# Designing a minibinder for an ascorbate-specific EIIA protein

The target is the EIIA component of an ascorbate-specific phosphotransferase system (PTS) from Actinomycetes, or possibly one domain of it.

Target sequence: MTATPDPVPSPELLGTRIAATDWTDAVRAAGQLLVDAGRCTTGYVEAMQDAVRDLGPYMVVAPGVAMPHARPESGVLAPGVAIVTLASPVAFGHAANDPVDLVIAFAAIDKDAHLATLQRIVSLIQDDATLGALRSAPDETTAAAILRDHHDPALNPSRSQQ

The starting binder, 72 residues long: SESEEKEEQLKRDFAKLKVAQEEVVKTVKEKGLNLEETLEYIEEEAKKLAKETDLALDAIKMALIEAVLMSQ

Modelled complex:
Amino acid sequence: MTATPDPVPSPELLGTRIAATDWTDAVRAAGQLLVDAGRCTTGYVEAMQDAVRDLGPYMVVAPGVAMPHARPESGVLAPGVAIVTLASPVAFGHAANDPVDLVIAFAAIDKDAHLATLQRIVSLIQDDATLGALRSAPDETTAAAILRDHHDPALNPSRSQQ
Amino acid sequence: SESEEKEEQLKRDFAKLKVAQEEVVKTVKEKGLNLEETLEYIEEEAKKLAKETDLALDAIKMALIEAVLMSQ
């Protein structure tokens, strides 16, 4: 529904406690979930990494949180959001928000979808309770449940009754 | 409710962000700013918007940079 938040990522778009050796590996881990789900090409993942190299870690937007993305023409096939928590945080090189332990990669097919997706992710990262729960989630099923509880309990009353 | 007020504030804030994105793209093109000038202009505009909204400065900066990149 257009009035609800973006769809909660299904478990194949979530990764919990992922081992990553550096920021390049962290971006690849989140991006690969999008590739495996048919949402983008490996070229899109490389474009996300190139953005960090070329522009610096501007996508590290809150303490411990990176939002990798690139231009749709770099290889988006379908919209998607992948969320990964890292077993050990990694440095992206951001002066204030490093180290990163939560990576939220997204692919959007056009400018309007891009803004809508960005808005949903920003809403999520401003919810400290949800982020704390995600960082503590032991598996993808738990992470998915946390995200369902975040997205509009008033419009999904079956979730609010748990 | 607090949840409805928060969502309405975010909608207003994101509407302001969209306007700022459009103005930044226009200014960069009209003045022919190079990369360094663009980043400095974006920093100042992001600081102004952060004072007017509940959005984090770094999220605003990212969104303004993205708007310029997508305009090229």
């Amino acid at each position: 529904m257009t009035a609800t938040p973006d769809p909660v990522p299904s478990p194949e778009l979530l990764g919990t406690r992922i081992a990553a050796t550096d920021w390049t590996d962290a971006v690849r881990a989140a991006g690969q979930l999008l590739v495996d789900a048919g949402r983008c090409t490996t070229g899109y993942v490389e474009a996300m990494q190139d953005a960090v190299r070329d522009l610096g870690p501007y996508m590290v937007v809150a303490p411990g949180v990176a939002m990798p993305h690139a231009r749709p023409e770099s290889g988006v096939l379908a919209p998607g959001v992948a969320i990964v928590t890292l077993a050990s945080p990694v440095a992206f090189g951001h002066a204030a928000n490093d180290p990163v332990d939560l990576v939220i990669a997204f692919a959007a097919i056009d400018k309007d979808a891009h803004l809508a997706t960005l808005q949903r992710i920003v809403s999520l990262i401003q919810d400290d309770a949800t982020l704390g729960a995600l960082r503590s989630a032991p598996d993808e099923t738990t992470a998915a449940a946390i995200l369902r509880d975040h997205h509009d309990p008033a419009l999904n009353p079956s979730r609010s009754q748990q | 409710s607090e949840s409805e007020e928060k969502e309405e504030q975010l909608k207003r804030d994101f509407a302001k962000l969209k306007v700022a994105q459009e103005e930044v793209v226009k200014t960069v093109k009209e003045k022919g700013l190079n990369l360094e000038e663009t980043l400095e202009y974006i920093e100042e505009e992001a600081k102004k918007l952060a004072k007017e909204t509940d959005l984090a400065l770094d999220a605003i900066k990212m969104a303004l940079i993205e708007a310029v990149l997508m305009s090229q």

The site includes a helical stretch of the target from K111 to Q126 and neighboring loops bearing Y58, V61, H69 and N97. The binder faces it with helices 1 and 3. All structures and outcomes here are computed, not measured. Each mutant is compared with its parent, the best design up to that point.

## 1. Positions 14 and 70

True or false: F to Y at position 14 and M to F at position 70 together favor binding? In the parent, F14 on helix 1 rests against target Q119 and V122, and M70 on helix 3 against target K111 and H114.

False; predicted binding is weaker. The mutant cannot be placed reliably on the target, so no contacts explain the loss, and either mutation could be responsible.

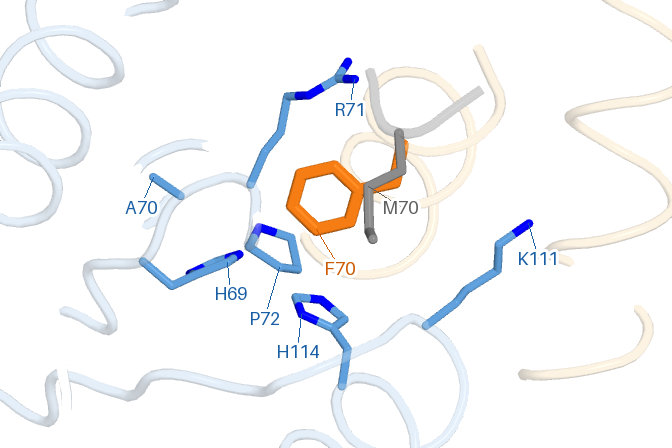
M to F at position 70, with the old side chain gray, the new one orange and target residues, including K111 and H114, blue. Each close-up shows one of several predicted models, with close polar atoms joined by dashes; the description keeps to bonds found in a majority of the models.

## 2. Position 54

What does D to H at position 54 do to binding? This binder loop residue only grazes target Q126.

It leaves predicted binding about the same, and the parent stays. H54 makes a backbone hydrogen bond to Q126, a kind of contact that need not depend on the side chain.

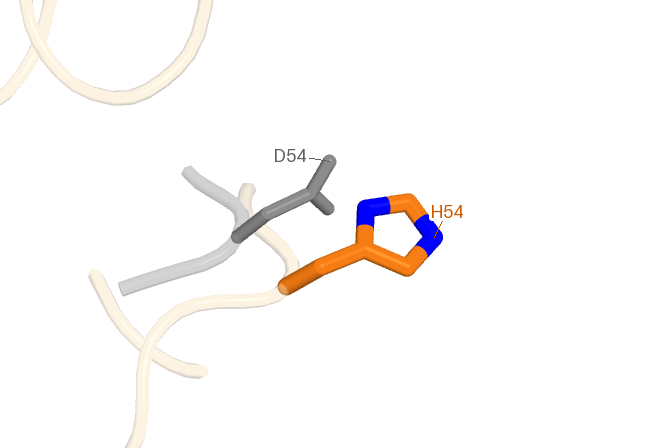
D to H at position 54, with no target residue near enough to draw.

## 3. Positions 62 and 66

Should M to I at position 62 and E to L at position 66 go into affinity maturation? On binder helix 3, M62 nestles among target Y58, M59, V61, M67, H69 and L118, while E66 hydrogen-bonds to target Y58, H69 and H114.

No; the pair is predicted to undermine binding severely. No dependable complex emerges. Leucine cannot make those side-chain hydrogen bonds, and branched isoleucine may fit less well than flexible methionine, but their effects cannot be separated.

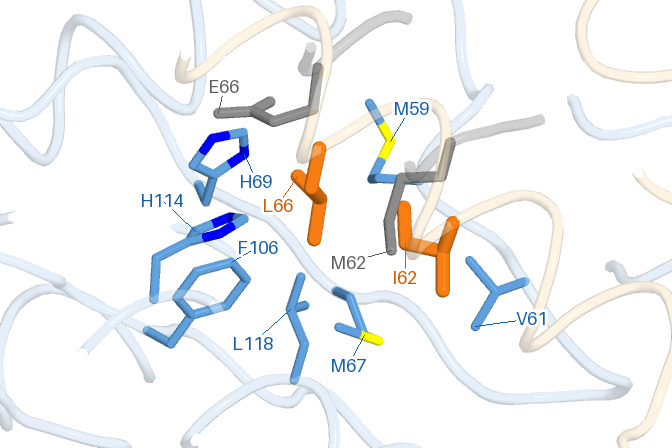
M to I at position 62 and E to L at position 66, near target M67, H69, H114 and L118.

## 4. Position 65

What is the verdict on I to Q at position 65? In the parent, this helix 3 residue lies against target Y58.

Detrimental to predicted binding. The mutant's placement is uncertain, but a polar amide plausibly covers the tyrosine ring less well than a hydrophobic side chain.

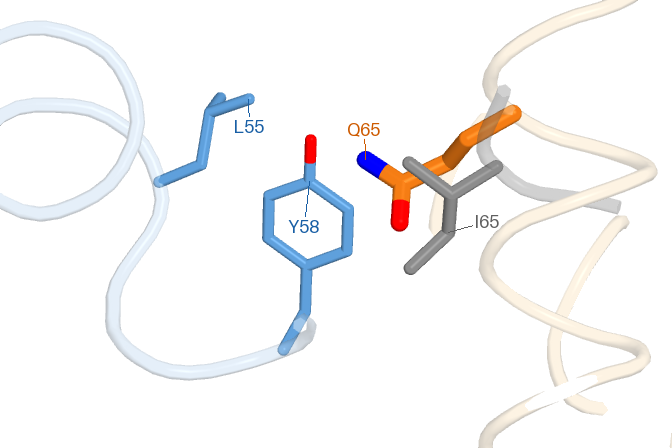
I to Q at position 65, beside target L55 and Y58.

## 5. Position 66

Is complex formation favored or disfavored by E to D at position 66? Binder E66 hydrogen-bonds to target Y58, H69 and H114 and presses against both histidines.

Strongly favored in the prediction, and this mutant becomes the parent. D66 keeps those contacts and adds packing against Y58. On helix 1, binder L10 now reaches target Q119, and binder F14 reaches target L115 and L118. Aspartate offers the same charge on a side chain one carbon shorter, which may let the whole binder settle closer.

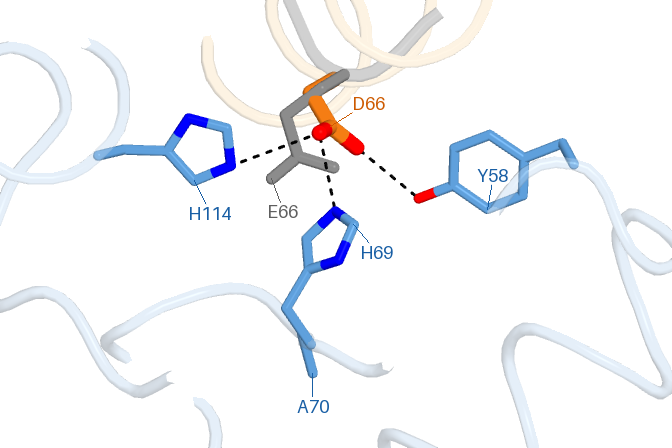
E to D at position 66, among target Y58, H69 and H114.

## 6. Positions 18 and 62

True or false: K to V at position 18 and M to V at position 62 improve on the new parent? K18 on binder helix 1 touches target L115, and binder M62 fills the largely hydrophobic patch around target M67.

False; modelled binding is far weaker. V18 still touches L115, but V62 keeps only target Y58, V61 and M67, losing M59, H69 and L118. Binder L35 picks up target L55, while binder D54 loses a backbone hydrogen bond to target Q126. Valine is probably too short at 62, although position 18 may contribute.

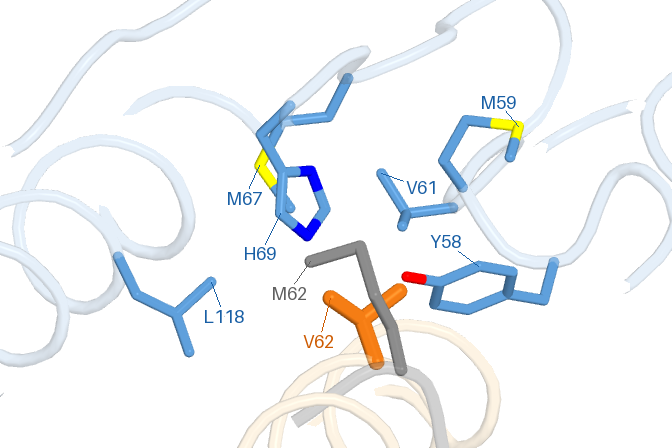
M to V at position 62, among target Y58, M59, V61, M67, H69 and L118.

## 7. Position 66

How does D to N at position 66 affect binding? The parent's aspartate both packs and hydrogen-bonds with target Y58, H69 and H114.

It greatly impairs predicted binding. N66 still bonds to the histidines but loses the bond to Y58 and the packing with all three. New contacts from binder L35 and L69 to target L55, and binder M70 to target P72, do not compensate. Since asparagine is about the same size but neutral, the negative charge appears important.

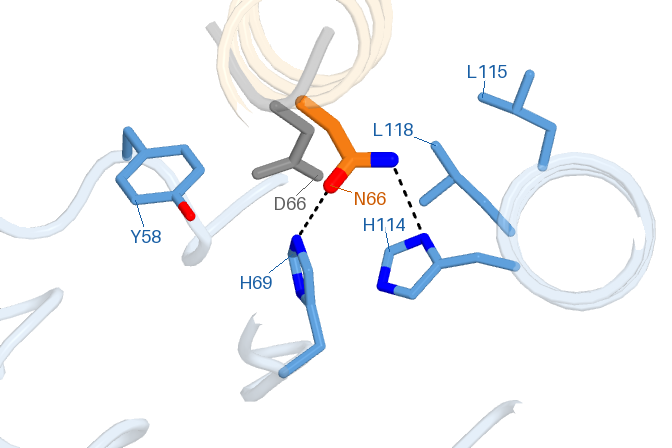
D to N at position 66, near target Y58, H69 and H114.

## 8. Position 66

Does D to L at position 66 belong in affinity maturation? It puts a hydrophobic side chain where the binder's aspartate meets target Y58, H69 and H114.

No; it is expected to weaken binding sharply. The bound arrangement is too uncertain to read, but leucine would presumably leave those three polar side chains without their partner.

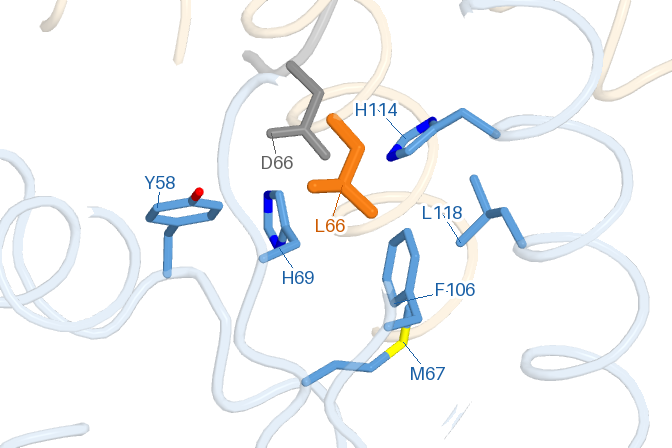
D to L at position 66, near target Y58, H69, F106 and H114.

## 9. Positions 14 and 18

What is the verdict on F to E at position 14 with K to R at position 18? Binder F14 covers target L115, L118, Q119 and V122, and binder K18 also meets L115.

Highly detrimental, by prediction. E14 retains only Q119, R18 merely brushes L115 and Q119, and binder L10 loses Q119. A charge facing this mostly hydrophobic surface is a likely cause, though neither mutation is tested alone.

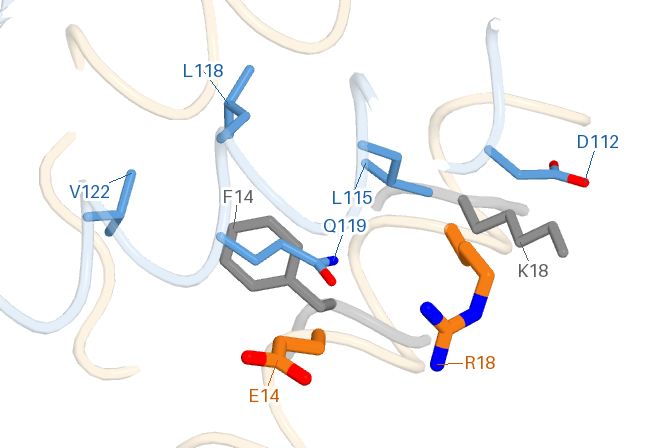
F to E at position 14 and K to R at position 18, facing target L115, L118, Q119 and V122.

## 10. Positions 10 and 59

Do L to Q at position 10 and A to G at position 59 favor or disfavor the complex? Binder L10 leans on target Q119 and S123, while A59 on binder helix 3 scarcely reaches target V61.

They strongly disfavor the computed complex. Q10 touches Q119 and hydrogen-bonds to its backbone but leaves S123, and G59 remains marginal to V61. Lost leucine packing and glycine's tendency to loosen helices could both matter.

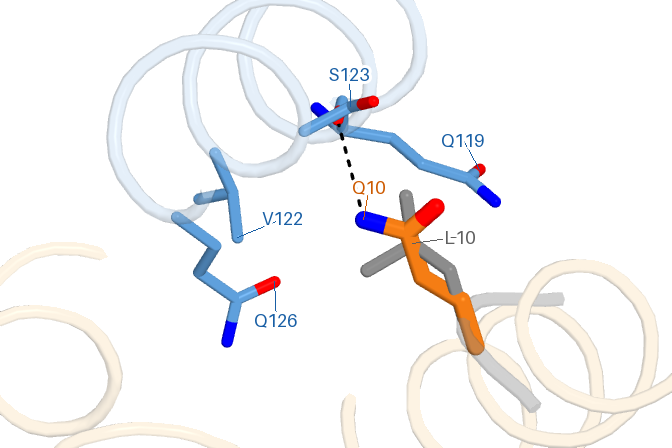
L to Q at position 10, near target Q119, V122, S123 and Q126.

## 11. Position 58

True or false: D to Y at position 58 favors binding? D58 on binder helix 3 touches target V61 and hydrogen-bonds to target N97.

False; predicted binding is essentially unaffected, so D58 stays. The tyrosine gives up the hydrogen bond and lies against target V61, H94 and A96. Broader packing may roughly repay the lost polar contact.

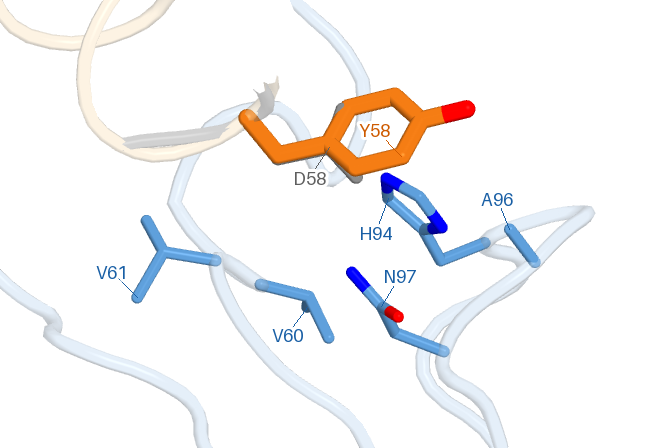
D to Y at position 58, near target V61, H94, A96 and N97.

## 12. Positions 7 and 66

What do E to G at position 7 and D to L at position 66 do to binding? E7 on binder helix 1 has no lasting target contact, whereas binder D66 bonds to target Y58, H69 and H114.

They severely impair modelled binding, and no trustworthy placement results. Leucine at 66 causes a large loss by itself in mutant 8, so any added cost of the glycine is hidden.

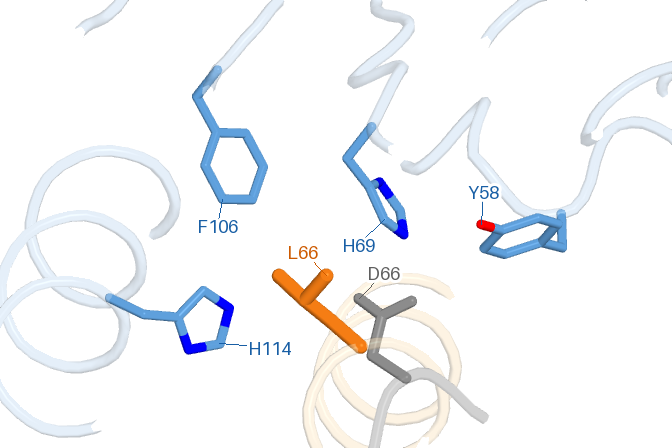
D to L at position 66, with target Y58, H69, F106 and H114.

## 13. Position 10

Should L to Q at position 10 go forward on its own? The parent's leucine contacts target Q119 and S123.

No; it lowers predicted affinity. Q10 touches the same two residues, so the contacts do not explain why. The loss is smaller than in mutant 10, suggesting that glycine at 59 adds to the damage there.

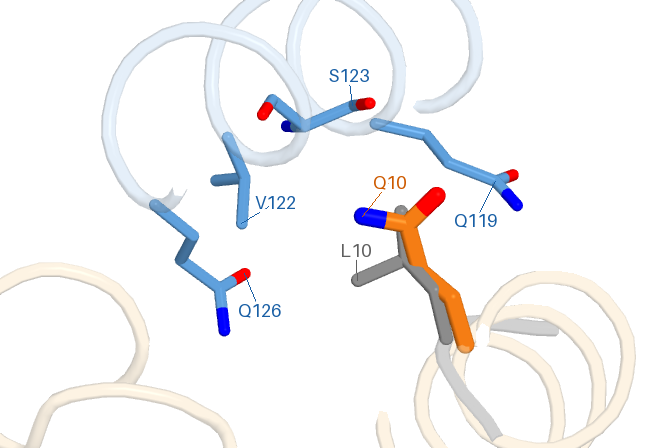
L to Q at position 10, beside target Q119 and S123.

## 14. Position 14

What is the verdict on F to L at position 14? The binder's aromatic ring spans target L115, L118, Q119 and V122.

Very detrimental to computed binding. L14 only skims Q119, and binder L10 loses its contact with that residue. Hydrophobicity alone seems insufficient: this surface apparently needs the reach and breadth of the phenyl ring.

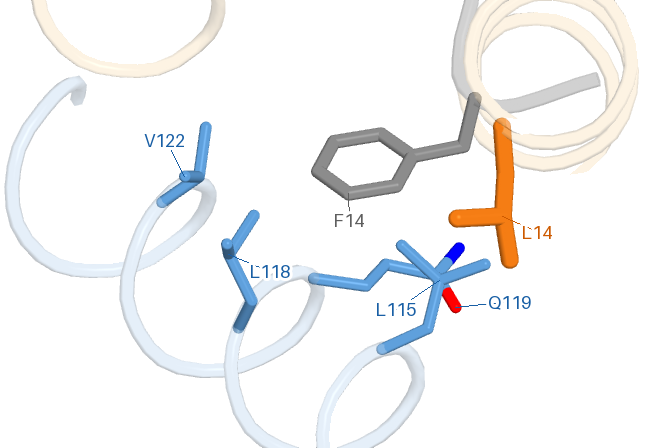
F to L at position 14, facing target L115, L118, Q119 and V122.

## 15. Positions 39 and 59

Is complex formation favored or disfavored by L to R at position 39 with A to V at position 59? L39 on binder helix 2 makes no consistent target contact, and binder A59 just grazes target V61.

Favored in the prediction, and both mutations pass into the new parent. R39 hydrogen-bonds to the backbone of target L55, V59 fits against target V61 and V122, and binder E7 gains a hydrogen bond to target S123. Arginine's length may extend the interface while valine fills a small hydrophobic gap, but neither can be credited alone.

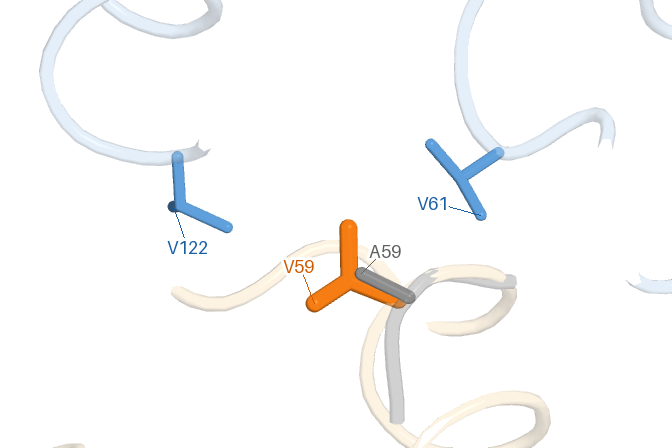
A to V at position 59, with target V61 and V122.

## 16. Positions 18 and 55

True or false: K to L at position 18 and L to F at position 55 strengthen binding? Binder K18 rests on target L115, and the binder's own L55, in a loop, lightly touches target V122 and Q126.

False; binding is predicted to weaken. L18 keeps L115 and F55 settles against V122, but binder F14 and V59 both lose V122, and binder E7 loses its bond to target S123. The new ring may crowd out its neighbors, though the mutation at 18 could share the blame.

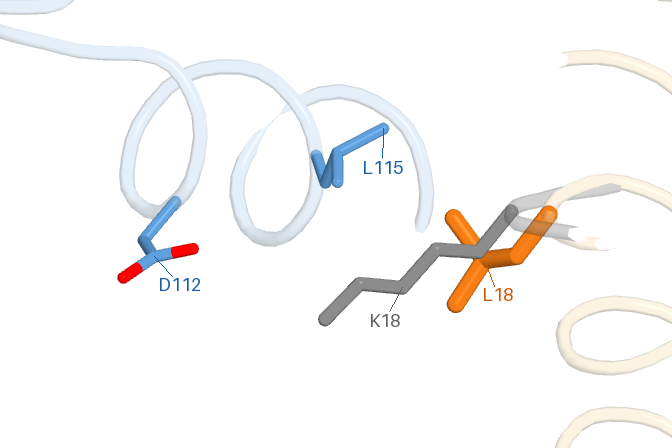
K to L at position 18, near target D112 and L115.

## 17. Positions 4 and 7

How do E to D at position 4 and E to K at position 7 affect binding? On binder helix 1, E4 has no stable target contact, and E7 hydrogen-bonds to target S123.

They leave expected binding about the same, and the parent is retained. D4 makes no steady contact either, while K7 loses the hydrogen bond and just brushes target H151. The bond to S123 therefore seems dispensable.

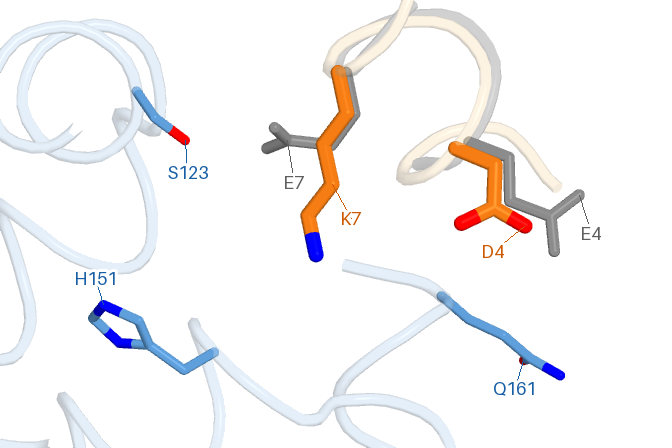
E to D at position 4 and E to K at position 7, with target S123, H151 and Q161.

## What does this target want from a binder?

The best design is mutant 15, carrying E to D at position 66, L to R at position 39 and A to V at position 59. Its interface is modelled with confidence, and its predicted binding is far better than that of the start.

Its sequence: SESEEKEEQLKRDFAKLKVAQEEVVKTVKEKGLNLEETREYIEEEAKKLAKETDLALDVIKMALIDAVLMSQ

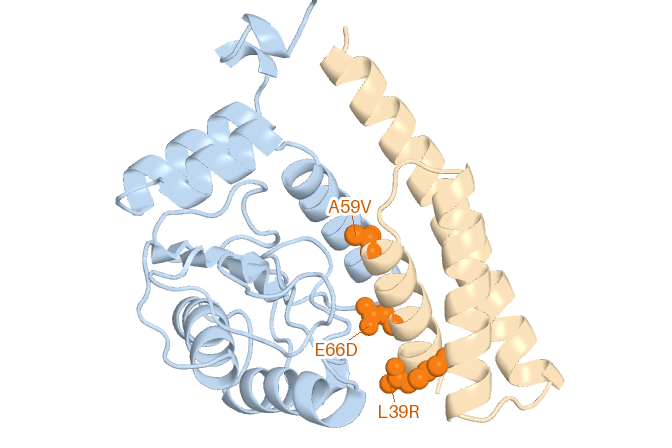
The whole final complex, with the target pale blue, the binder pale orange and side chains that differ from the start as orange spheres.

The predictions favor a short, negatively charged side chain at binder position 66, facing target Y58, H69 and H114. Aspartate far outperforms longer glutamate, neutral asparagine and hydrophobic leucine.

They also favor well-fitted hydrophobic groups: phenylalanine at 14 across target L115, L118, Q119 and V122, leucine at 10 against target Q119 and S123, and isoleucine at 65 on target Y58. Methionine at 62 reaches widely around target M67, valine at 59 bridges target V61 and V122, and arginine at 39 bonds to the backbone of target L55, although the evidence for these three comes from paired mutations.

Binder positions 4, 7, 54 and 58 appear to tolerate some change. The predictions argue against removing the charge at 66, shrinking the side chain at 14 or putting glutamine at 10 or 65. Less certainly, they discourage polar groups at 14, branched residues at 62, glycine at 59 and extra bulk at binder position 55.